# Side-chain substitutions in a minibinder against a DUF951 protein

The target is a bacterial DUF951 domain-containing protein.

Target sequence: MGIIKIEVEDILTLKKSHPCGSQQWKVTRIGADIGMKCVKCGHFVMVSRQKLEKAIREINRKGHTLKPIDAIVEIE

Starting binder: MSKKKAIKLLKKALKWVKKEDDDDVINGFWYVLYVAKDLERDKNTELSDEVTKEILEMRDDIERYAASKVKDKIIKKLEKVINKLEN

In silico complex, binder last:
């Protein structure tokens, strides 16, 4: 079983559109919860890792596109 | 911001925040954050100082706590604020 590894500066494309029209969020804070800022409207929210993993469609990391399955790391 | 517009937006927030998935909940939070931003940018508002303060407090909670942990508090505050605006 694995978890999706999320890093600061990742651009997350979520499955649902934000009301501003964007689906993209920049990860700004990593901890017990994930802080992210909408790339279009700038709103900041906190989301649990577990809940966020269910919402991710795509991760852009340093210009590389990753699918959630490609970002999974194993929990030993 | 007019009372009518605020009620409409906050009722939309309430509908979305009650959902289980956090991407739905944060879509609900957008309406609260939009109202809060408008209140800070445009002082020409029909909302009382008390209601305005409560909305800004919700924005602060949204920015401080994970959506899944804070949503019940936001639901209660939304219900209270909407009731104040309607009555």
């Amino acid at each position: 079983m694995g978890i999706i590894k999320i890093e600061v500066e990742d651009i997350l494309t979520l499955k649902k559109s934000h009301p501003c029209g964007s689906q993209q969020w920049k990860v700004t804070r990593i901890g017990a919860d994930i802080g992210m800022k909408c790339v279009k409207c700038g709103h900041f929210v906190m989301v649990s890792r577990q809940k966020l993993e269910k919402a991710i469609r795509e991760i852009n990391r340093k210009g590389h596109t990753l699918k959630p399955i490609d970002a999974i790391v194993e929990i030993e | 911001m007019s009372k009518k517009k605020a009620i409409k937006l906050l009722k939309k927030a309430l509908k979305w925040v009650k959902k289980e998935d956090d991407d739905d909940v944060i879509n609900g939070f957008w309406y609260v954050l939009y109202v809060a931003k408008d209140l800070e940018r445009d002082k020409n508002t029909e909302l009382s100082d008390e209601v305005t303060k409560e909305i800004l407090e919700m924005r602060d909670d949204i920015e401080r706590y994970a959506a899944s942990k804070v949503k019940d508090k936001i639901i209660k505050k939304l219900e209270k604020v909407i009731n104040k605006l309607e009555n």

Every structure and outcome here is a computed prediction, not a measurement.

## 1. W30H

Would one expect W30H to bind less well than the starting design?

Prediction: No, far better binding is expected. In binder helix 2, W30 rests against target H18, P19 and H43. Histidine keeps those contacts and adds a hydrogen bond to H43, so a smaller, polar ring seems to suit this site. This candidate becomes the parent, the best design so far, on which further substitutions are made.

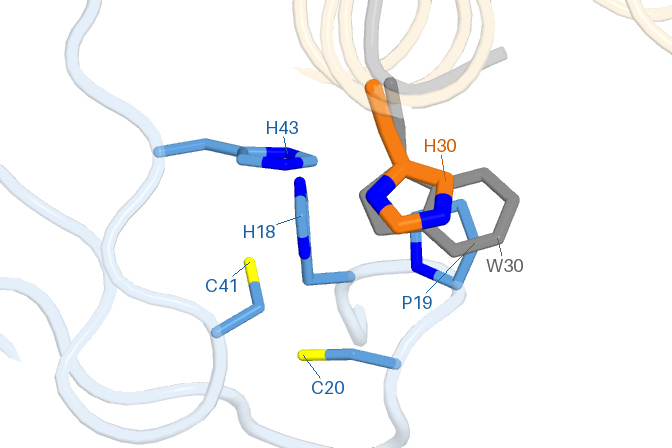
W30H, with the old side chain gray, the new one orange, and target H18, P19 and H43 among the blue residues. The close-ups each come from a single predicted structure, whose polar contacts are dashed; the text counts only contacts that most of the models share.

## 2. I26H/I62W

How would predicted binding shift with I26H/I62W?

Prediction: It would likely weaken sharply, and no reliable binding pose emerges. Binder I26 lies against target W25 and V45, while I62 in helix 3 grazes target F44, V45 and M46. A polar ring in a hydrophobic patch or crowding by tryptophan could be responsible. The parent stays.

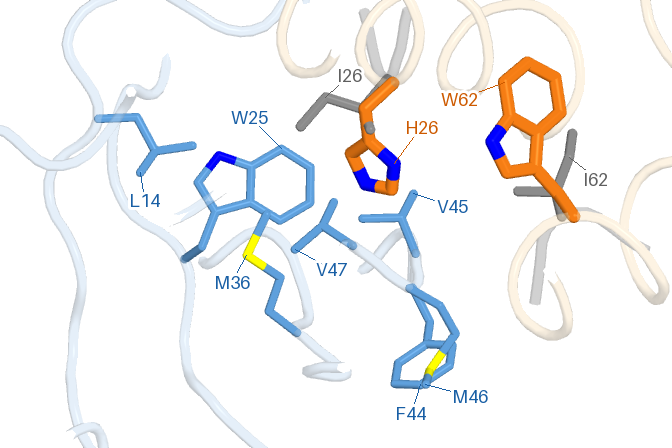
I26H/I62W laid onto the parent's pose, near target W25, F44, V45 and M46.

## 3. E63Y/A66Y

If built, would E63Y/A66Y be expected to beat the parent?

Prediction: Probably not; it would fall far short. Binder E63 meets target F44, and the loop residue A66 sits against target D33 and V47. The candidate cannot be placed with confidence, perhaps because these positions lack room for aromatic rings.

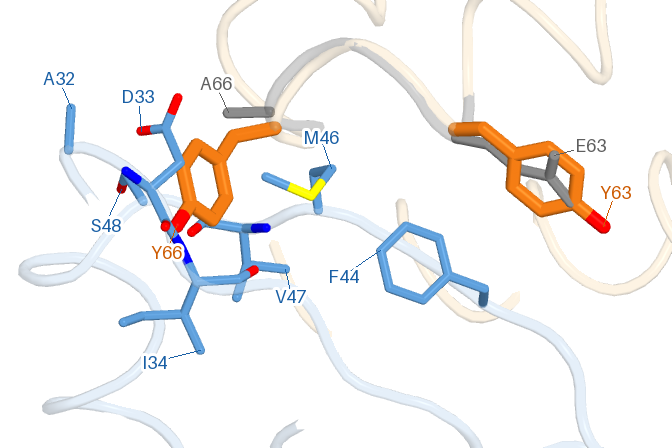
E63Y/A66Y laid onto the parent's pose, near target D33, F44 and V47.

## 4. F29S/H30W

Can F29S/H30W out-bind the parent in the model?

Prediction: No, it falls far behind, with no dependable pose. Binder F29 only brushes target V45, whereas H30 hydrogen-bonds to target H43. Restoring tryptophan undoes the first candidate's gain and probably hurts, though serine may contribute.

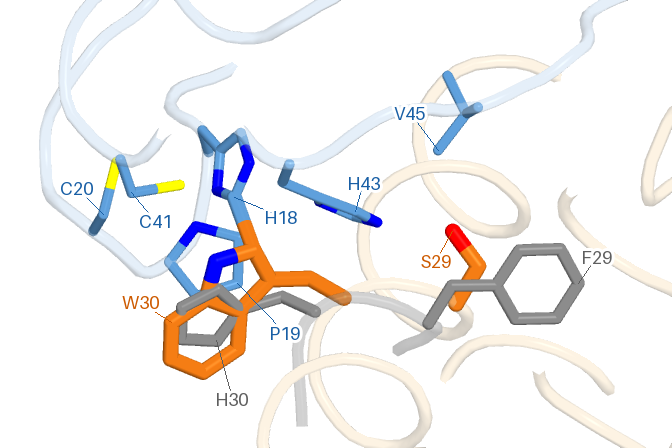
F29S/H30W beside target H18, P19, H43 and V45.

## 5. L33Q

Should we anticipate weaker binding from L33Q?

Prediction: Yes, much weaker binding is anticipated. Binder L33, in helix 2, leans on target H43. With glutamine the binding arrangement becomes uncertain, which suggests that in this parent a flexible amide does not make up for the lost hydrophobic contact.

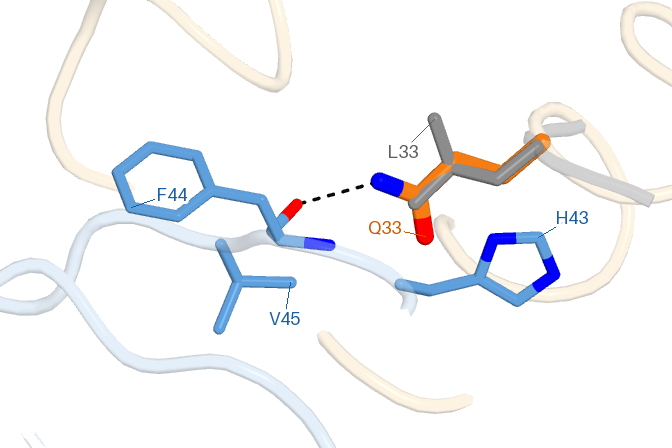
L33Q beside target H43, F44 and V45.

## 6. L33Q/K37R

What would L33Q/K37R do to predicted binding?

Prediction: It would probably strengthen it. Binder Q33 stays against target H43 and hydrogen-bonds to the backbone of target F44. Where binder K37 scarcely reaches target C41, arginine hydrogen-bonds to that residue's backbone and to H43.

Only K37R separates this candidate from the previous one, so arginine makes the difference when glutamine is present. Its guanidinium group may anchor the helix where glutamine can find a partner. Both substitutions carry forward.

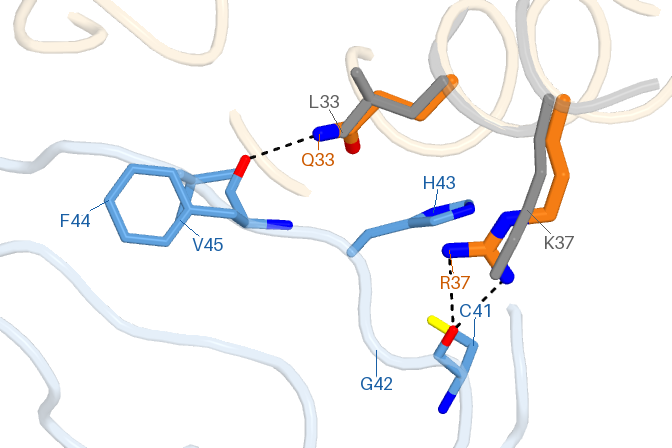
L33Q/K37R beside target C41, H43 and F44.

## 7. I62Y/E63W

Would an I62Y/E63W binder be likely to beat the parent?

Prediction: Probably not; it would trail badly. Binder I62 skims target F44 through M46, and binder E63 rests on F44. No convincing complex results, possibly because large rings on helix 3 crowd this target strand.

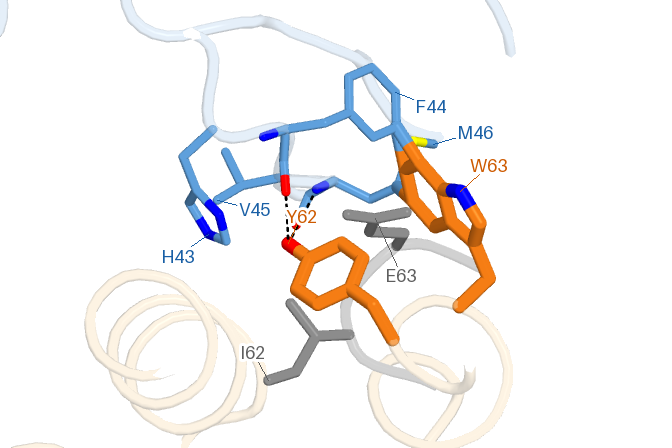
I62Y/E63W beside target F44, V45 and M46.

## 8. D24T/N27Y

Can D24T/N27Y improve on the parent's modelled binding?

Prediction: No, it does far worse, and its placement is unresolved. Binder D24 forms a salt bridge with target K16. Binder N27 hydrogen-bonds to the target's S17 backbone and touches H18 and P19. Removing the charge, the compact amide or both could explain the drop.

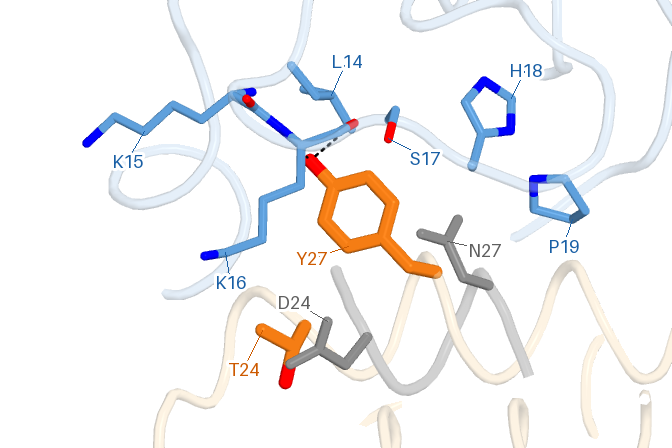
D24T/N27Y beside target K16, S17, H18 and P19.

## 9. E63W/A67I

Is E63W/A67I expected to bind less well than the parent?

Prediction: Yes, far weaker binding is expected, without a trustworthy pose. Binder E63 contacts target F44, and A67 in helix 4 shares a backbone hydrogen bond with target M46. That bond needs the chains close together, which added bulk at either position might prevent.

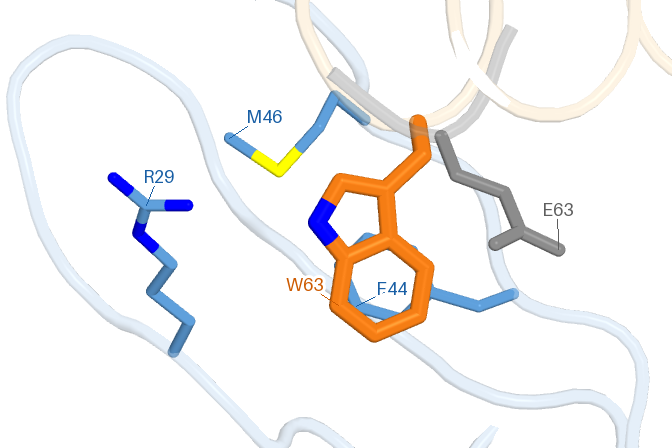
E63W beside target R29, F44 and M46.

## 10. Q33M/R37N

How would computed binding respond to Q33M/R37N?

Prediction: It would likely weaken greatly, and the pose is left in doubt. Methionine cannot reproduce binder Q33's hydrogen bond to the target's F44 backbone. Asparagine is probably too short to reach target C41 and H43 as binder R37 does. Either loss could matter.

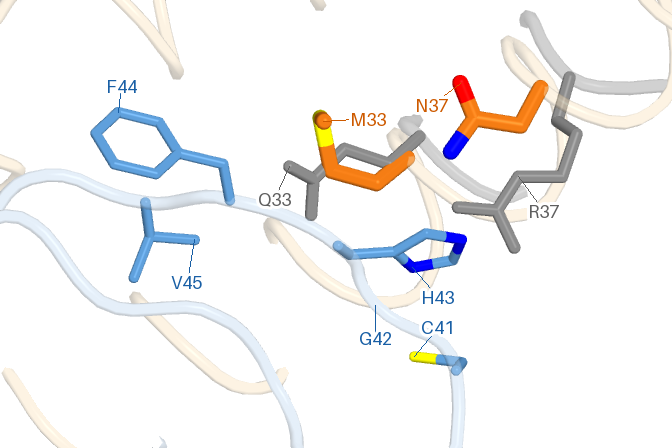
Q33M/R37N beside target C41, H43 and F44.

## 11. Y34R/A66K

Suppose Y34R/A66K were made: should it beat the parent?

Prediction: Probably not; it would be far behind. Binder Y34 has only glancing contact with target H43, while A66 nestles against target D33 and V47. Lysine could in principle pair with that aspartate, yet no reliable complex appears. Its length may be a poor fit, though the arginine could also be at fault.

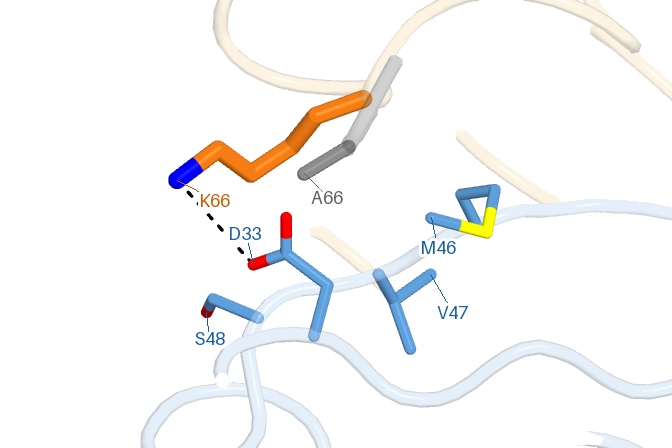
A66K beside target D33, M46 and V47.

## 12. Q33S

Can Q33S out-bind the parent, as computed?

Prediction: No, it falls far short and has no well-defined pose. Serine is polar, but probably too short both to lie against target H43 and to reach the F44 backbone as binder Q33 does.

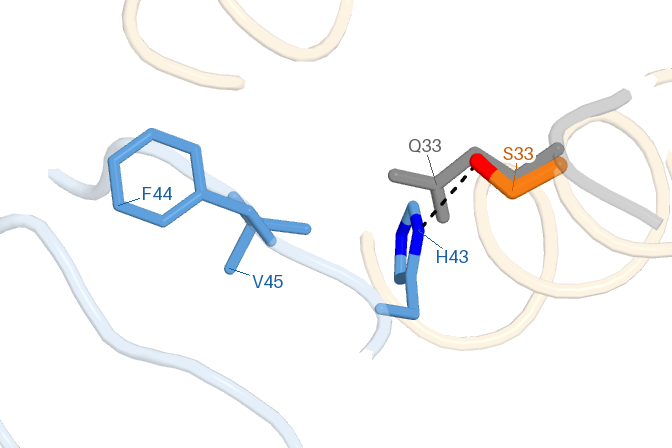
Q33S beside target H43, F44 and V45.

## 13. Q33T/Y34H

Would one anticipate poorer binding with Q33T/Y34H?

Prediction: Yes, weaker binding is anticipated. Binder T33 keeps contact with target H43 but lacks glutamine's hydrogen bond to the F44 backbone. Binder position 34 merely grazes H43 before and after, so the missing bond is the likelier cause.

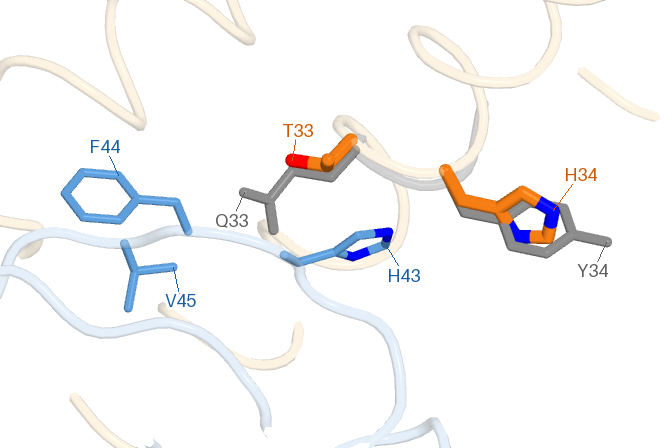
Q33T/Y34H beside target H43, F44 and V45.

## 14. D21Q/Q33D

Which way would D21Q/Q33D move predicted binding?

Prediction: It would likely become much weaker. In a binder loop, D21Q reduces a salt bridge with target K16 to a faint touch. The binder's new D33 contacts and hydrogen-bonds to target H43 but gives up the F44 backbone. Meanwhile binder H30 loses its hold on H43, perhaps through competition with the aspartate. A new hydrogen bond from binder R37 to the target's G42 backbone apparently cannot compensate.

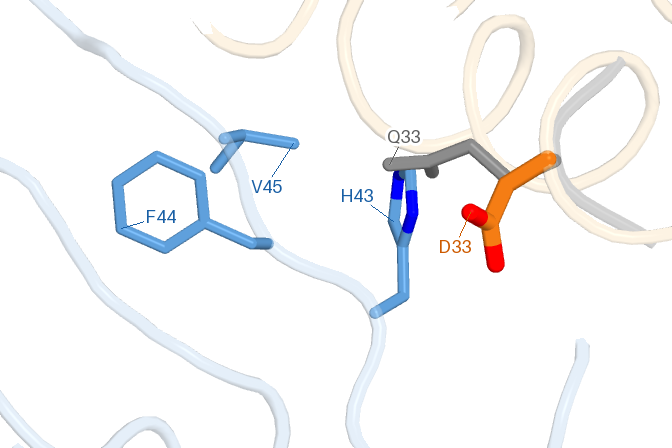
Q33D beside target H43, F44 and V45.

## 15. D24T/I62L

Once built, would D24T/I62L be expected to surpass the parent?

Prediction: Probably not; it would lose by a wide margin, with an uncertain pose. Threonine cannot keep binder D24's salt bridge to target K16, while leucine reshapes a side chain lightly touching target F44 through M46. The lost charge is a plausible cause, but D24T is not tested alone.

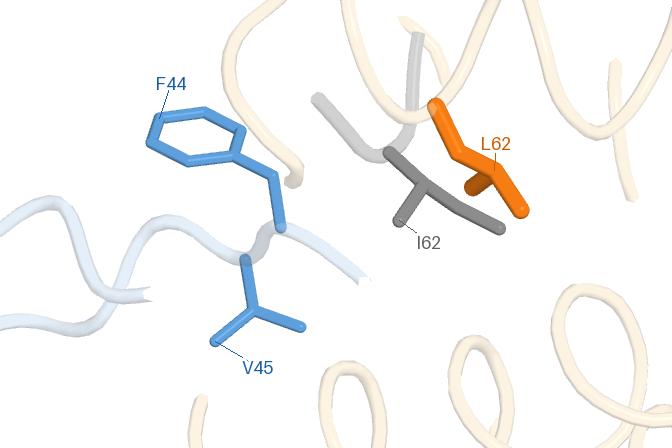
I62L beside target F44 and V45.

## 16. R64I

Can R64I bind better than the parent in the model?

Prediction: No, it roughly ties, and the parent is kept. Either side chain at this helix 3 position only brushes target M46. Elsewhere, binder D23 loses a salt bridge to target K16, which suggests that this particular pairing is dispensable.

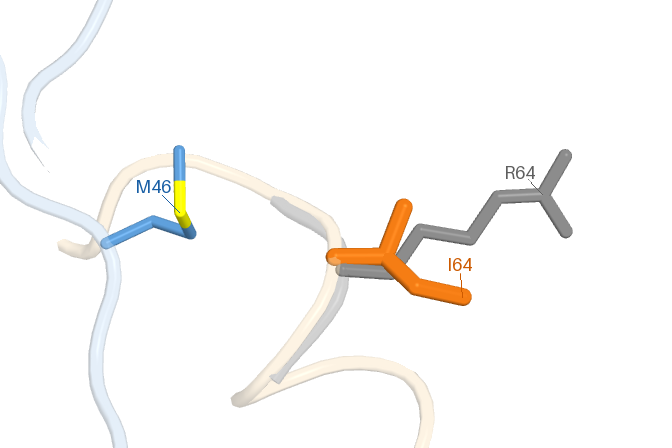
R64I beside target M46.

## 17. D23I/R64F

Should we expect D23I/R64F to weaken binding?

Prediction: No, better binding is expected. Binder I23 gives up aspartate's salt bridge, still touches target K16 and A55, and now reaches L14. Binder F64, like the arginine, hardly meets target M46, and H30 loses its close packing with target H43. The added hydrophobic contact at L14 may explain the gain, although neither substitution is isolated. Both enter the parent.

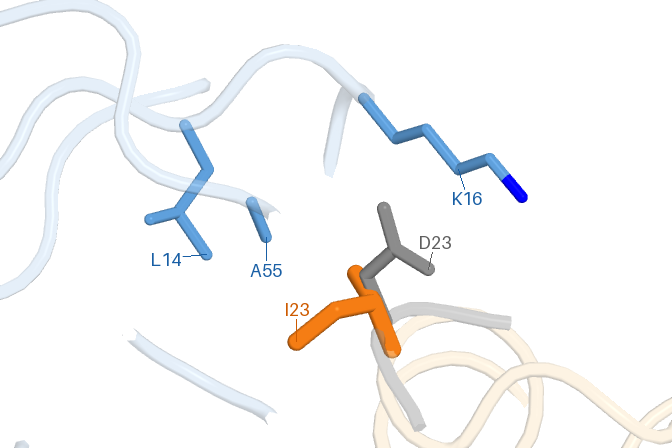
D23I beside target L14, K16 and A55.

## 18. H30I/Y65M

How would modelled binding change with H30I/Y65M?

Prediction: It would likely drop steeply. Binder I30 contacts target W25 and H43, abandoning histidine's contacts with H18 and P19 and its hydrogen bond to H43. Binder I23 also loses contact with target K16, while loop position 65 stays at the fringe of target M46. Losing the polar ring seems the main cost.

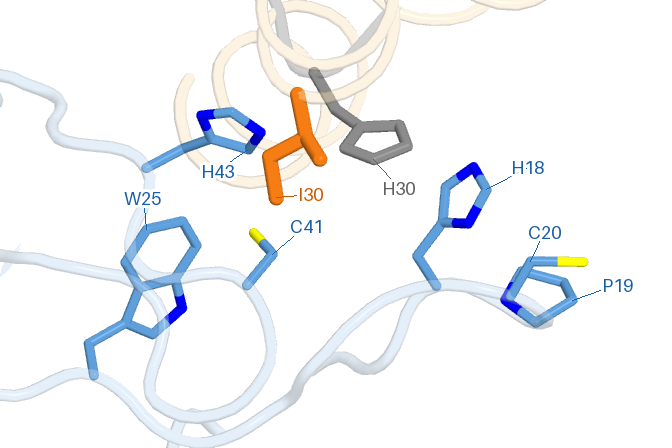
H30I beside target H18, P19, W25 and H43.

## 19. Y34S/K69G

If Y34S/K69G were made, would it be predicted to beat the parent?

Prediction: Most likely, yes. Binder S34 only skims target H43, as tyrosine does, and K69G in helix 4 removes a salt bridge to target D33, leaving no steady contact. These local changes do not explain the gain. Binder H30 does settle back against H43, so a small adjustment of the interface may help. Both substitutions are kept.

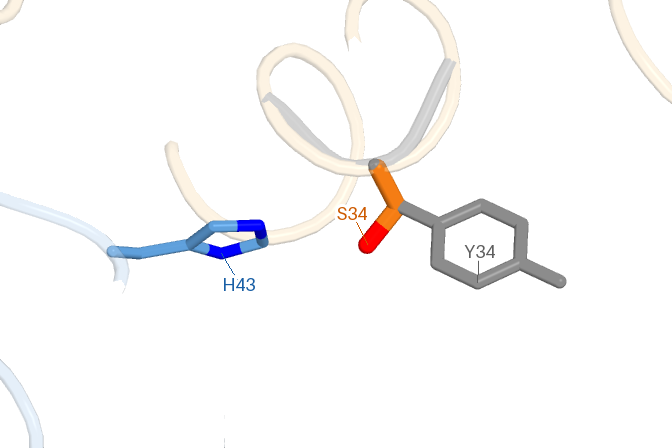
Y34S beside target H43.

## What the target asks of a binder

Candidate 19 is the best overall. It carries D23I/W30H/L33Q/Y34S/K37R/R64F/K69G and is predicted to bind far better than the start, with a confidently modelled interface.

Final binder: MSKKKAIKLLKKALKWVKKEDDIDVINGFHYVQSVARDLERDKNTELSDEVTKEILEMRDDIEFYAASGVKDKIIKKLEKVINKLEN

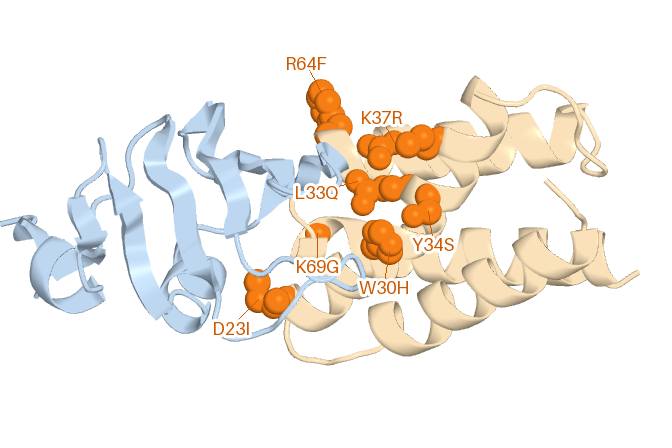
The final complex, with the target pale blue, the binder pale orange and side chains that differ from the start as orange spheres.

The predictions favor a hydrogen-bonding network from binder helix 2 around target H43. Histidine at 30 bonds to H43 while lying against H18 and P19. Glutamine at 33 reaches the target's F44 backbone, and arginine at 37 engages the C41 backbone and H43. Glutamine is favored only alongside that arginine, and candidates with shorter polar residues at 33 all fall behind.

Earlier in that helix, the favored design places isoleucines at 23 and 26 against target L14, A55, W25, V45 and V47. It keeps the acidic D21 and D24 for target K16, the amide of N27 for the target's S17 backbone, and Y31 against target P19.

Beyond helix 2, the predictions favor keeping binder E63 against target F44 and small residues at 66 and 67, where the binder's backbone meets that of target M46. Binder Y34 and the K69 salt bridge appear dispensable. The changes to avoid are those that break the network around target H43 and, on the evidence of paired substitutions only, those that add bulk at binder positions 62, 63, 66 and 67.